The target was a contractile injection system protein of the VgrG/Pvc8 family from Burkholderia ubonensis.

Target sequence: MSSESLIGQEVSVTIEFDGRGTFMPGMPGDSGLGNVGAGQRTITGLVTAVTCTGEDDRRVFCRFTVRPWLWLATRNRDSRIFQDMSVVDITDAVLKDRRYGGFPFELRLAAAGLNGRYPARDYVRQMWESDYAFLTRLWREWGLTFFMDGHTLVIADSPGAH

Starting minibinder sequence: QRPFRWGPDDELTLELSARNATRDEALSAFQVAAASGLRLKVGHPSLDELDAVARVSFTHDGKTFEFSVRYRRR

Folding the sequences together gives this model.
């Protein structure tokens, strides 16, 4: 098996806490007193690099670098025009492209009411920039934040949505 | 449970070691373990801090492998 065959493999890591640590109160998603007890968090990403050493002494050592799937959006540059589309429409169109087909994302726009909060714009241009750079500057313009919830990219209209 | 926040510049480093195993056996063990999900215990309460280190042992094809994890925020 070559190490290259693992590039792009999904990895889920569940981190279990033994209940001896303390979280900073007031962090987004922080439940206060609940942060002191036992718990777990699951993160999911893609293998982006593999390195192995140590064969000669019958001990093997391998290192795997894992990043969120959104990392893929930093790996391209594009020039595109979007006409009569809102930030919501553009986000959906870009992330549903074949290059990202199958990776989960979710728009959590609970405060938006959706009608008229994100109006269509006559003309929006991606100007030889990565999809990541384009989307994040567009999201920032409209007051949207983003984060990974497990393997799902969440784009939200308020910090710590839900 | 709080959402885990990480961006495209952040990374997890997973390190695997074993005695009496080949490179191919280690890569195969990783592929199987990754598909089923890795469970790690951490003395540190959060991956938001540098160098959250945890170790787990598992068996694949009669050999024992050891993982550790490290999170790096840019």
């Amino acid at each position: 098996m070559s190490s290259e065959s693992l590039i792009g493999q999904e990895v889920s890591v569940t981190i279990e806490f033994d209940g001896r640590g303390t979280f900073m109160p007031g962090m987004p998603g922080d439940s206060g007193l609940g942060n002191v007890g036992a718990g777990q968090r699951t993160i999911t990403g893609l293998v982006t690099a593999v390195t192995c050493t140590g064969e000669d002494d019958r001990r093997v050592f391998c290192r795997f670098t894992v990043r969120p799937w959104l990392w893929l959006a930093t790996r391209n540059r594009d020039s595109r025009i979007f006409q009569d589309m809102s930030v919501v429409d553009i986000t959906d169109a870009v992330l549903k492209d074949r290059r990202y087909g199958g990776f989960p994302f979710e728009l959590r726009l609970a405060a938006a009411g959706l009608n008229g909060r994100y109006p269509a714009r006559d003309y929006v241009r991606q100007m030889w920039e990565s999809d990541y750079a384009f989307l994040t500057r567009l999201w920032r313009e409209w007051g949207l934040t983003f984060f990974m919830d497990g393997h799902t990219l969440v784009i939200a209209d308020s910090p710590g949505a839900h | 449970q709080r959402p885990f926040r990480w961006g495209p510049d952040d990374e997890l480093t997973l390190e695997l070691s074993a005695r009496n195993a080949t490179r191919d056996e280690a890569l195969s063990a990783f592929q199987v373990a990754a598909a089923s999900g890795l469970r790690l215990k951490v003395g540190h309460p959060s991956l938001d801090e540098l160098d959250a280190v945890a170790r787990v042992s598992f068996t694949h094809d009669g050999k024992t492998f050891e993982f550790s994890v490290r999170y790096r925020r840019r």

All structures and outcomes were computed rather than measured, with the effect of each sequence change inferred from how a prediction model scored the interface.

In the first trial, W6V+P8V+P45N was predicted to leave binding about unchanged. Binder Trp6, in the N-terminal loop, had lain against target Gly45, Val66, Arg67, Pro68 and Met148, whereas the smaller Val6 touched Ile43 and formed a backbone hydrogen bond with Met148. Binder Val8 kept the proline's contacts with target Leu70 and Tyr132 but exchanged Trp71 and Thr74 for Phe146. Binder residue 45 moved from target Gly21 and Thr22 to Phe17. New contacts may have offset those lost, and the starting design remained the baseline.

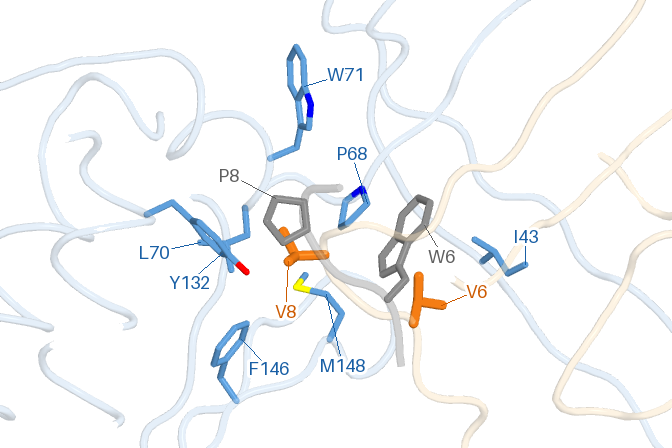
W6V and P8V near target Ile43, Leu70, Tyr132 and Met148, with old side chains in gray, new ones in orange and target residues in blue. These views use one predicted model apiece and draw its polar contacts as dashes; the text counts only contacts that most of the models share.

In trial 2, S17E+P45N was neither favored nor disfavored by the calculation. Glu17, on the binder's first strand, still rested on target Phe61 and added a salt bridge with Arg59, while binder Asn45 only grazed target Phe17 and Gly37. The charge pair brought no net benefit in this combination, and neither substitution was kept.

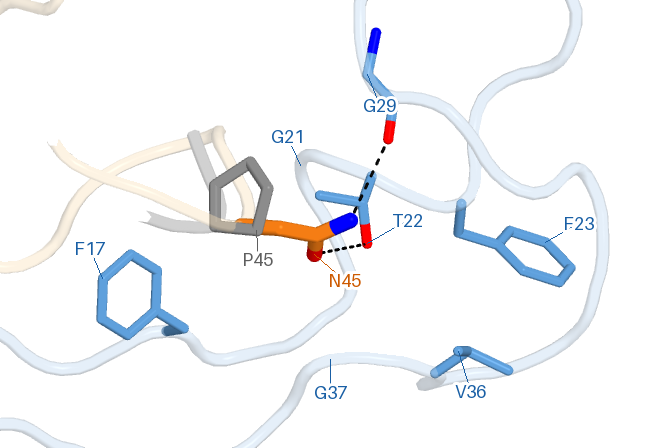
P45N with target Phe17, Gly21, Thr22 and Gly37.

L38M, in trial 3, was level with the baseline by the score. Like the leucine, Met38 on the binder's second strand formed backbone hydrogen bonds with target Ser12 and Thr14 and touched Val13; it also reached Val11. Either hydrophobic side chain apparently suited this site, and leucine was retained.

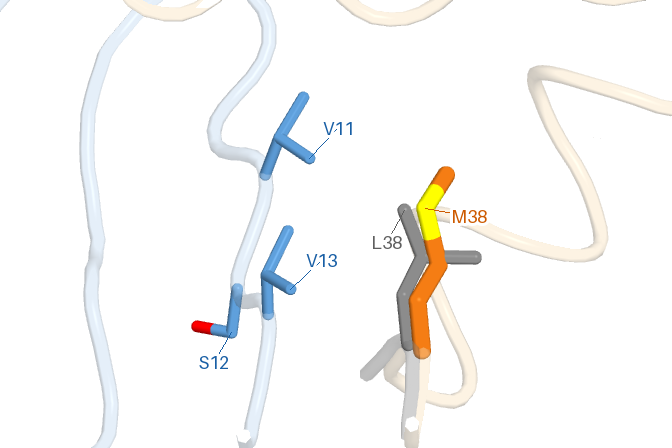
L38M beside target Val11, Ser12 and Val13.

Trial 4 introduced F4M, which was predicted to strengthen binding. In the binder's N-terminal loop, Phe4 had packed only against target Ile43, whereas Met4 engaged both Ile15 and Ile43. Nearby, binder Trp6 lost its contact with target Gly45 and gained a hydrogen bond to the Thr44 backbone. A flexible methionine may fit between the two branched isoleucines more readily than a rigid ring. F4M was carried into the baseline.

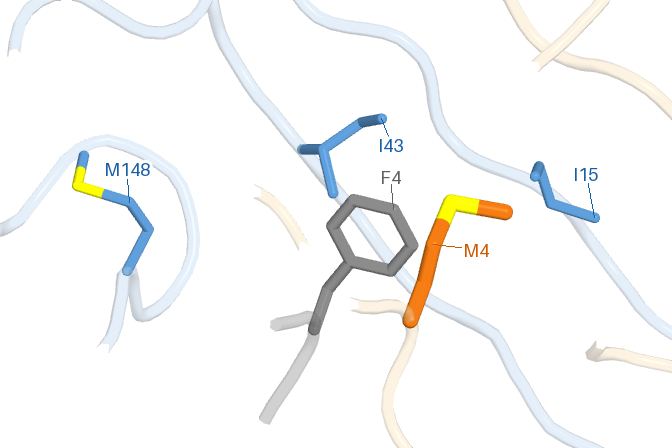
F4M with target Ile15, Ile43 and Met148.

For L14V+L47F in trial 5, no appreciable change in binding was predicted. Val14, on the binder's first strand, preserved the backbone hydrogen bond and packing with target Phe64 but no longer reached Val66. Binder loop residue 47 switched from target Phe17 to Ile15. Both sites stayed hydrophobic, which may explain the tolerance. The baseline was unchanged.

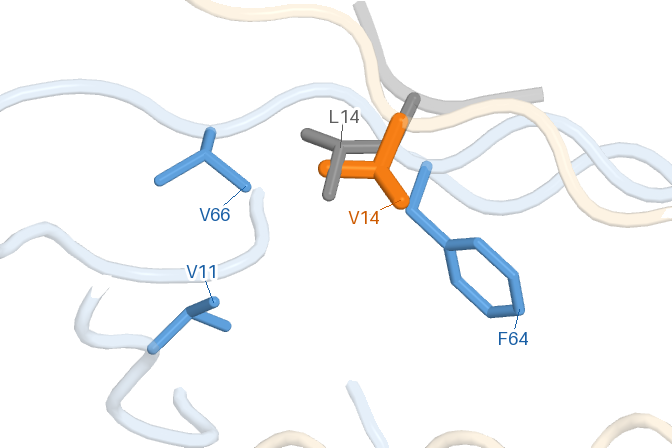
L14V with target Val11, Phe64 and Val66.

Trial 6 tested L14V+Q31D+L47F, and the calculation was again indifferent. Binder Val14 and Phe47 behaved as in the preceding trial. In the binder's first helix, Asp31 still touched target Met1 and Leu6 but lacked the hydrogen bond to Gln9 seen with Gln31, suggesting that this bond contributed little. The substitutions were not adopted.

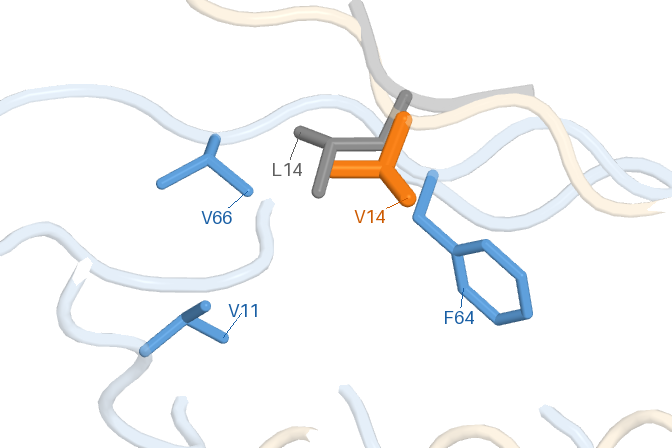
L14V in the triple variant, near target Val11, Phe64 and Val66.

G43R, in trial 7, was predicted neither to stabilize nor to destabilize the complex. Binder Gly43 had sat in a loop at the fringe of target Asp18. Although arginine can pair with aspartate, Arg43 found no consistent partner on the target, and glycine stayed in the baseline.

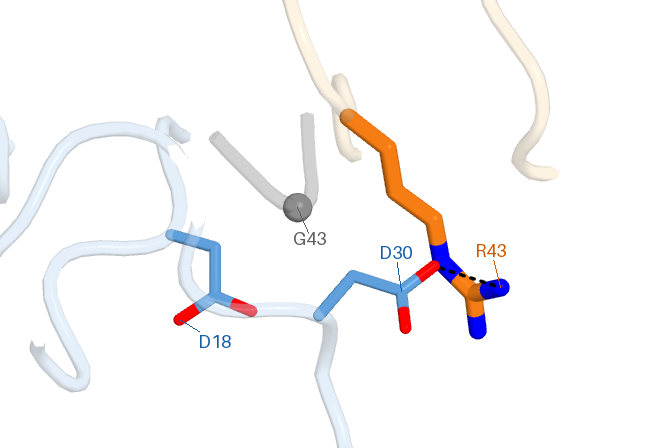
G43R with target Asp18 and Asp30.

In trial 8, L16A+V42T scored about the same as the baseline. On the binder's first strand, Ala16 kept the backbone hydrogen bond with target Cys62 but was too short to touch Phe64. On the second strand, Thr42 kept the backbone bond with target Glu16 while losing the one with Asp18 and the packing against Ile15. The surviving strand pairing may have been enough to hold the interface. Neither substitution was retained.

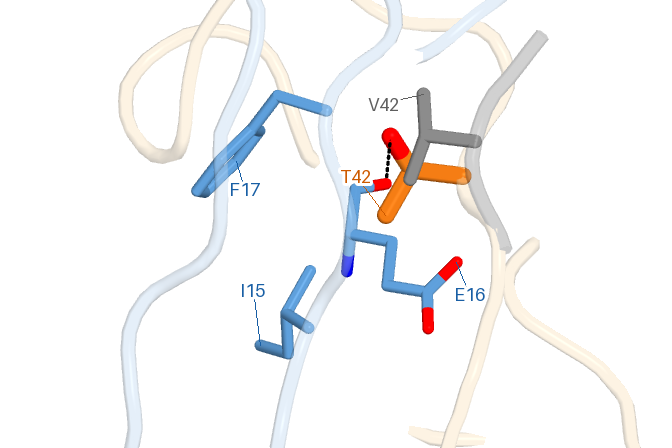
V42T alongside target Ile15, Glu16 and Phe17.

Q1L+A18G+Q31D followed in trial 9, with essentially no predicted effect on binding. At the binder's N-terminus, Gln1 had only brushed the target, whereas Leu1 settled against target Phe17 and Gly39. Binder Gly18 maintained the backbone hydrogen bond with target Val60, and binder Asp31 again lacked the bond to target Gln9. The added terminal packing yielded no net gain, so the baseline stood.

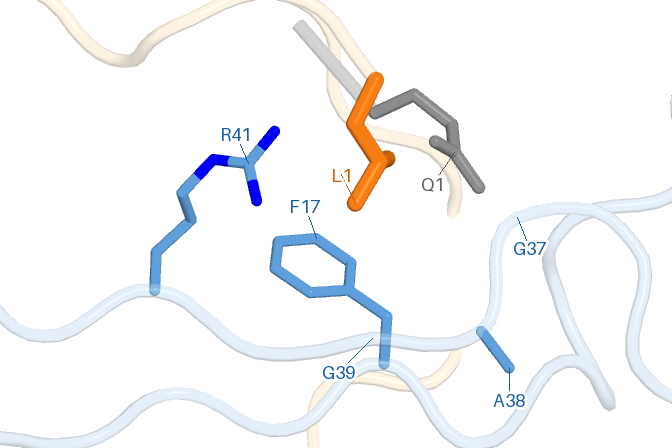
Q1L near target Phe17, Gly39 and Arg41.

In trial 10, D10Y+A18G was favored by the calculation. Binder residue 10, at the start of the first strand, made only marginal contact with target Arg67 and Pro68 as either aspartate or tyrosine. Binder Gly18 formed the same backbone bond with target Val60 as the alanine had, and binder Leu12 gained packing against target Val66. These small differences did not clearly explain the result. A18G had already appeared in a neutral combination, which hinted at a role for Tyr10, but neither substitution was tested alone. Both entered the baseline.

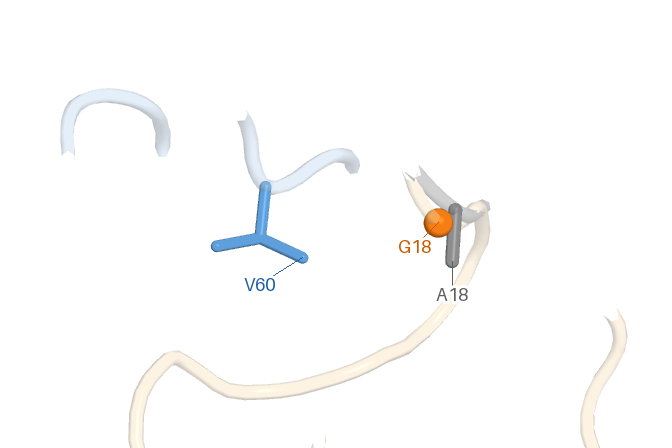
A18G next to target Val60.

L14R, in trial 11, was predicted to diminish binding greatly. Binder Leu14 had packed against target Phe64 and Val66. Arg14 kept the backbone hydrogen bond with Phe64 but lost both side-chain contacts, lying against target Val13 instead. Since valine had been tolerated here, the likely cause was the placement of a long, charged side chain among nonpolar residues, where it would shed water without finding a countercharge. The substitution was rejected.

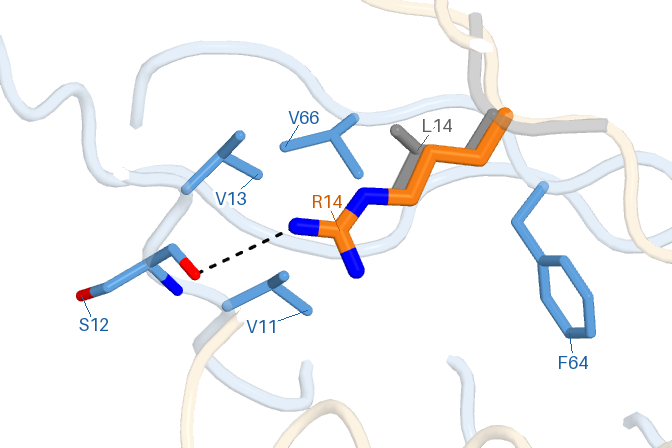
L14R among target Val13, Phe64 and Val66.

Trial 12 combined W6F+L16A+K41R and was inferior by the score. Binder Phe6 retained most of the tryptophan's contacts, but lost target Met148 and, having no ring nitrogen, the hydrogen bond to the Thr44 backbone. Binder Ala16 again gave up target Phe64, and Arg41 on the binder's second strand scarcely touched target Glu16, against which the lysine had packed. Both L16A and a valine at position 6 had been tolerated in other combinations, so the decline could not be assigned to one site. The baseline was kept.

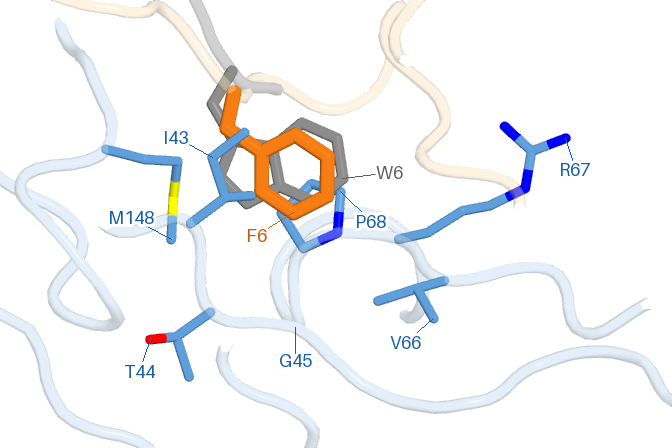
W6F with target Ile43, Thr44, Pro68 and Met148.

V42T alone, in trial 13, left the predicted stability of the complex much as it was. Binder Thr42 reproduced the valine's packing against target Ile15 and Phe17 and its backbone bond with Glu16. The similar branched shapes of the two residues probably accounted for this, and valine was retained.

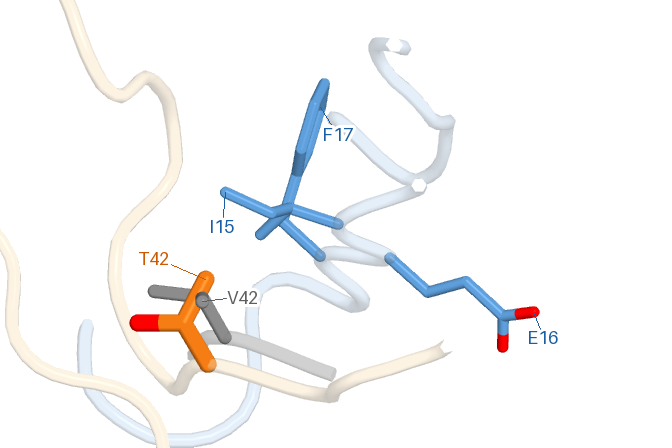
V42T against target Ile15, Glu16 and Phe17.

In trial 14, P8L+A21S+R39M was predicted to weaken binding. Binder Leu8 kept target Trp71 and Tyr132 and gained Pro68, but lost Leu70 and Thr74. Binder loop residue 21 had little contact before or after. On the binder's second strand, Met39 still touched target Thr14 but could not form the arginine's salt bridge with Glu16 or its hydrogen bond to Gln40. Loss of these polar contacts was a plausible cause, as was a poorer fit at position 8, though the trial did not separate them. None of the substitutions was kept.

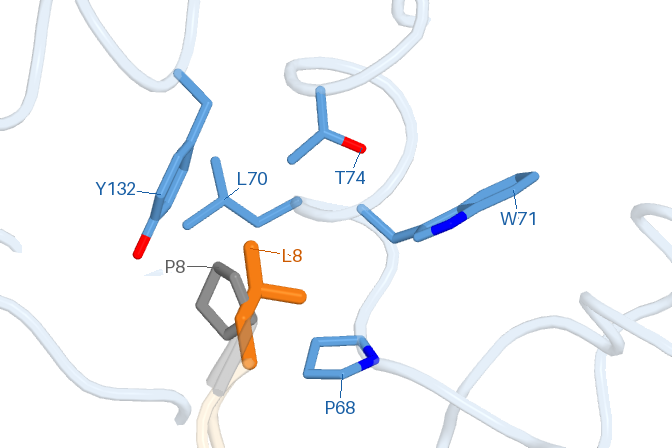
P8L with target Pro68, Leu70, Trp71, Thr74 and Tyr132.

Trial 15 examined L47F, which was comparable to the baseline by the score. Binder Leu47 had rested on target Ile15 and Phe17, whereas Phe47 made no persistent contact with the target. The packing of this loop residue therefore appeared dispensable, although leucine remained in the baseline.

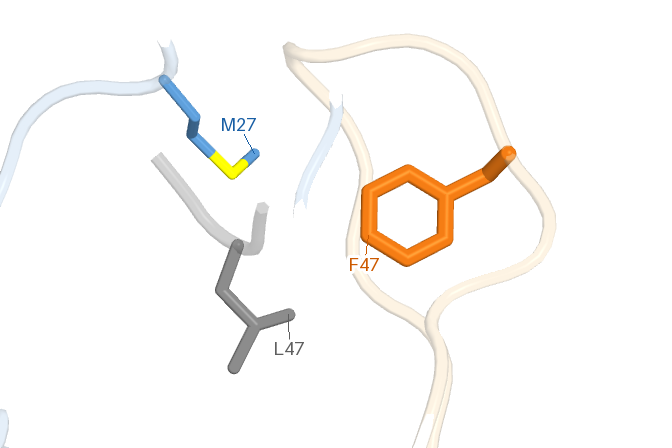
L47F near target Met27, with the old binder superimposed on the new pose.

L14V+R23V+G43S, in trial 16, was predicted to stabilize the complex. In the binder's first helix, Arg23 had packed against target Cys52, and Val23 touched both Cys52 and Val60. Binder Val14 again kept target Phe64 while releasing Val66, and binder Ser43 stayed clear of the target. Binder Ala21 also gained a backbone hydrogen bond with target Asp57. A compact hydrophobic residue at position 23 plausibly suited its nonpolar neighbors better than arginine, particularly as L14V had been neutral in other combinations, but R23V was not isolated. All three substitutions joined the baseline.

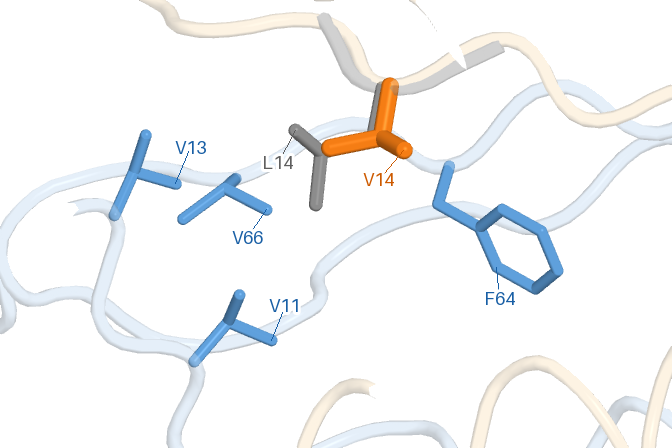
L14V with target Val11, Val13, Phe64 and Val66.

In trial 17, F30E was disfavored by the calculation. Phe30, on the binder's first helix, had packed against target Val11, Val47 and Phe64. Glu30 touched only Phe64, and binder Val14 and Leu16 both lost their packing against that residue. Replacing the aromatic ring with a carboxylate appeared to disrupt a hydrophobic cluster shared by the binder's helix and first strand. Phenylalanine was retained.

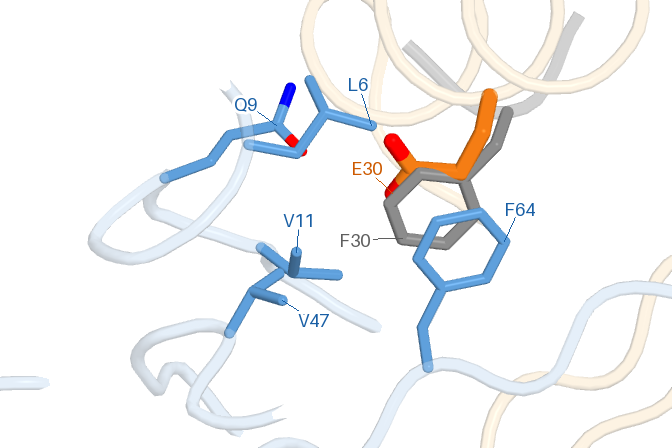
F30E among target Val11, Val47 and Phe64.

The best design overall was that of trial 16, carrying F4M+D10Y+L14V+A18G+R23V+G43S. It was far superior to the starting design by the score, and its interface was predicted with confidence.

Final minibinder sequence: QRPMRWGPDYELTVELSGRNATVDEALSAFQVAAASGLRLKVSHPSLDELDAVARVSFTHDGKTFEFSVRYRRR

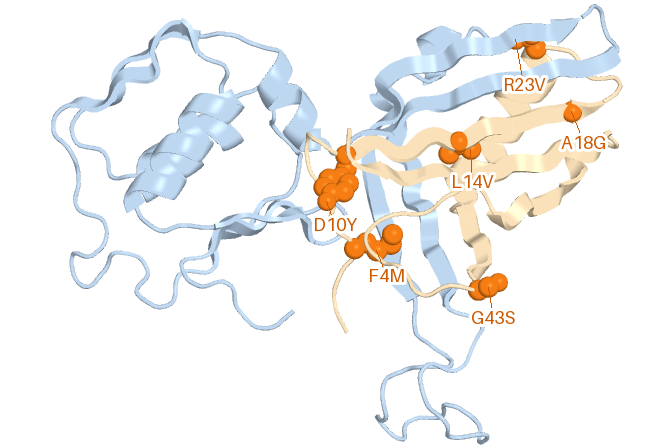
The final complex, with the target in pale blue, the binder in pale orange and side chains that differ from the start as orange spheres.

Taken together, the predictions favored a binder that paired with two target strands and covered the nonpolar surface between them. The binder's first strand, from Leu12 to Gly18, formed backbone hydrogen bonds with target Val66, Phe64, Cys62 and Val60, while binder Leu38, Leu40 and Val42 paired with target Ser12, Thr14 and Glu16. The clearest side-chain preferences lay around target Phe64: leucine or valine at binder position 14, and phenylalanine at position 30, which also covered target Val11 and Val47. The charged residues tried at these two positions were disfavored and marked the main change to avoid.

Methionine was favored over phenylalanine at binder position 4, against target Ile15 and Ile43. With less certainty, because they were tested only in combinations, the predictions supported binder Tyr10, a small hydrophobic residue at position 23 facing target Cys52 and Val60, and retention of binder Trp6, Pro8 and Arg39, the last paired with target Glu16. Binder positions 38, 42, 43 and 47 tolerated the alternatives tried, and variants adding a salt bridge at position 17 or packing at position 1 offered no predicted advantage.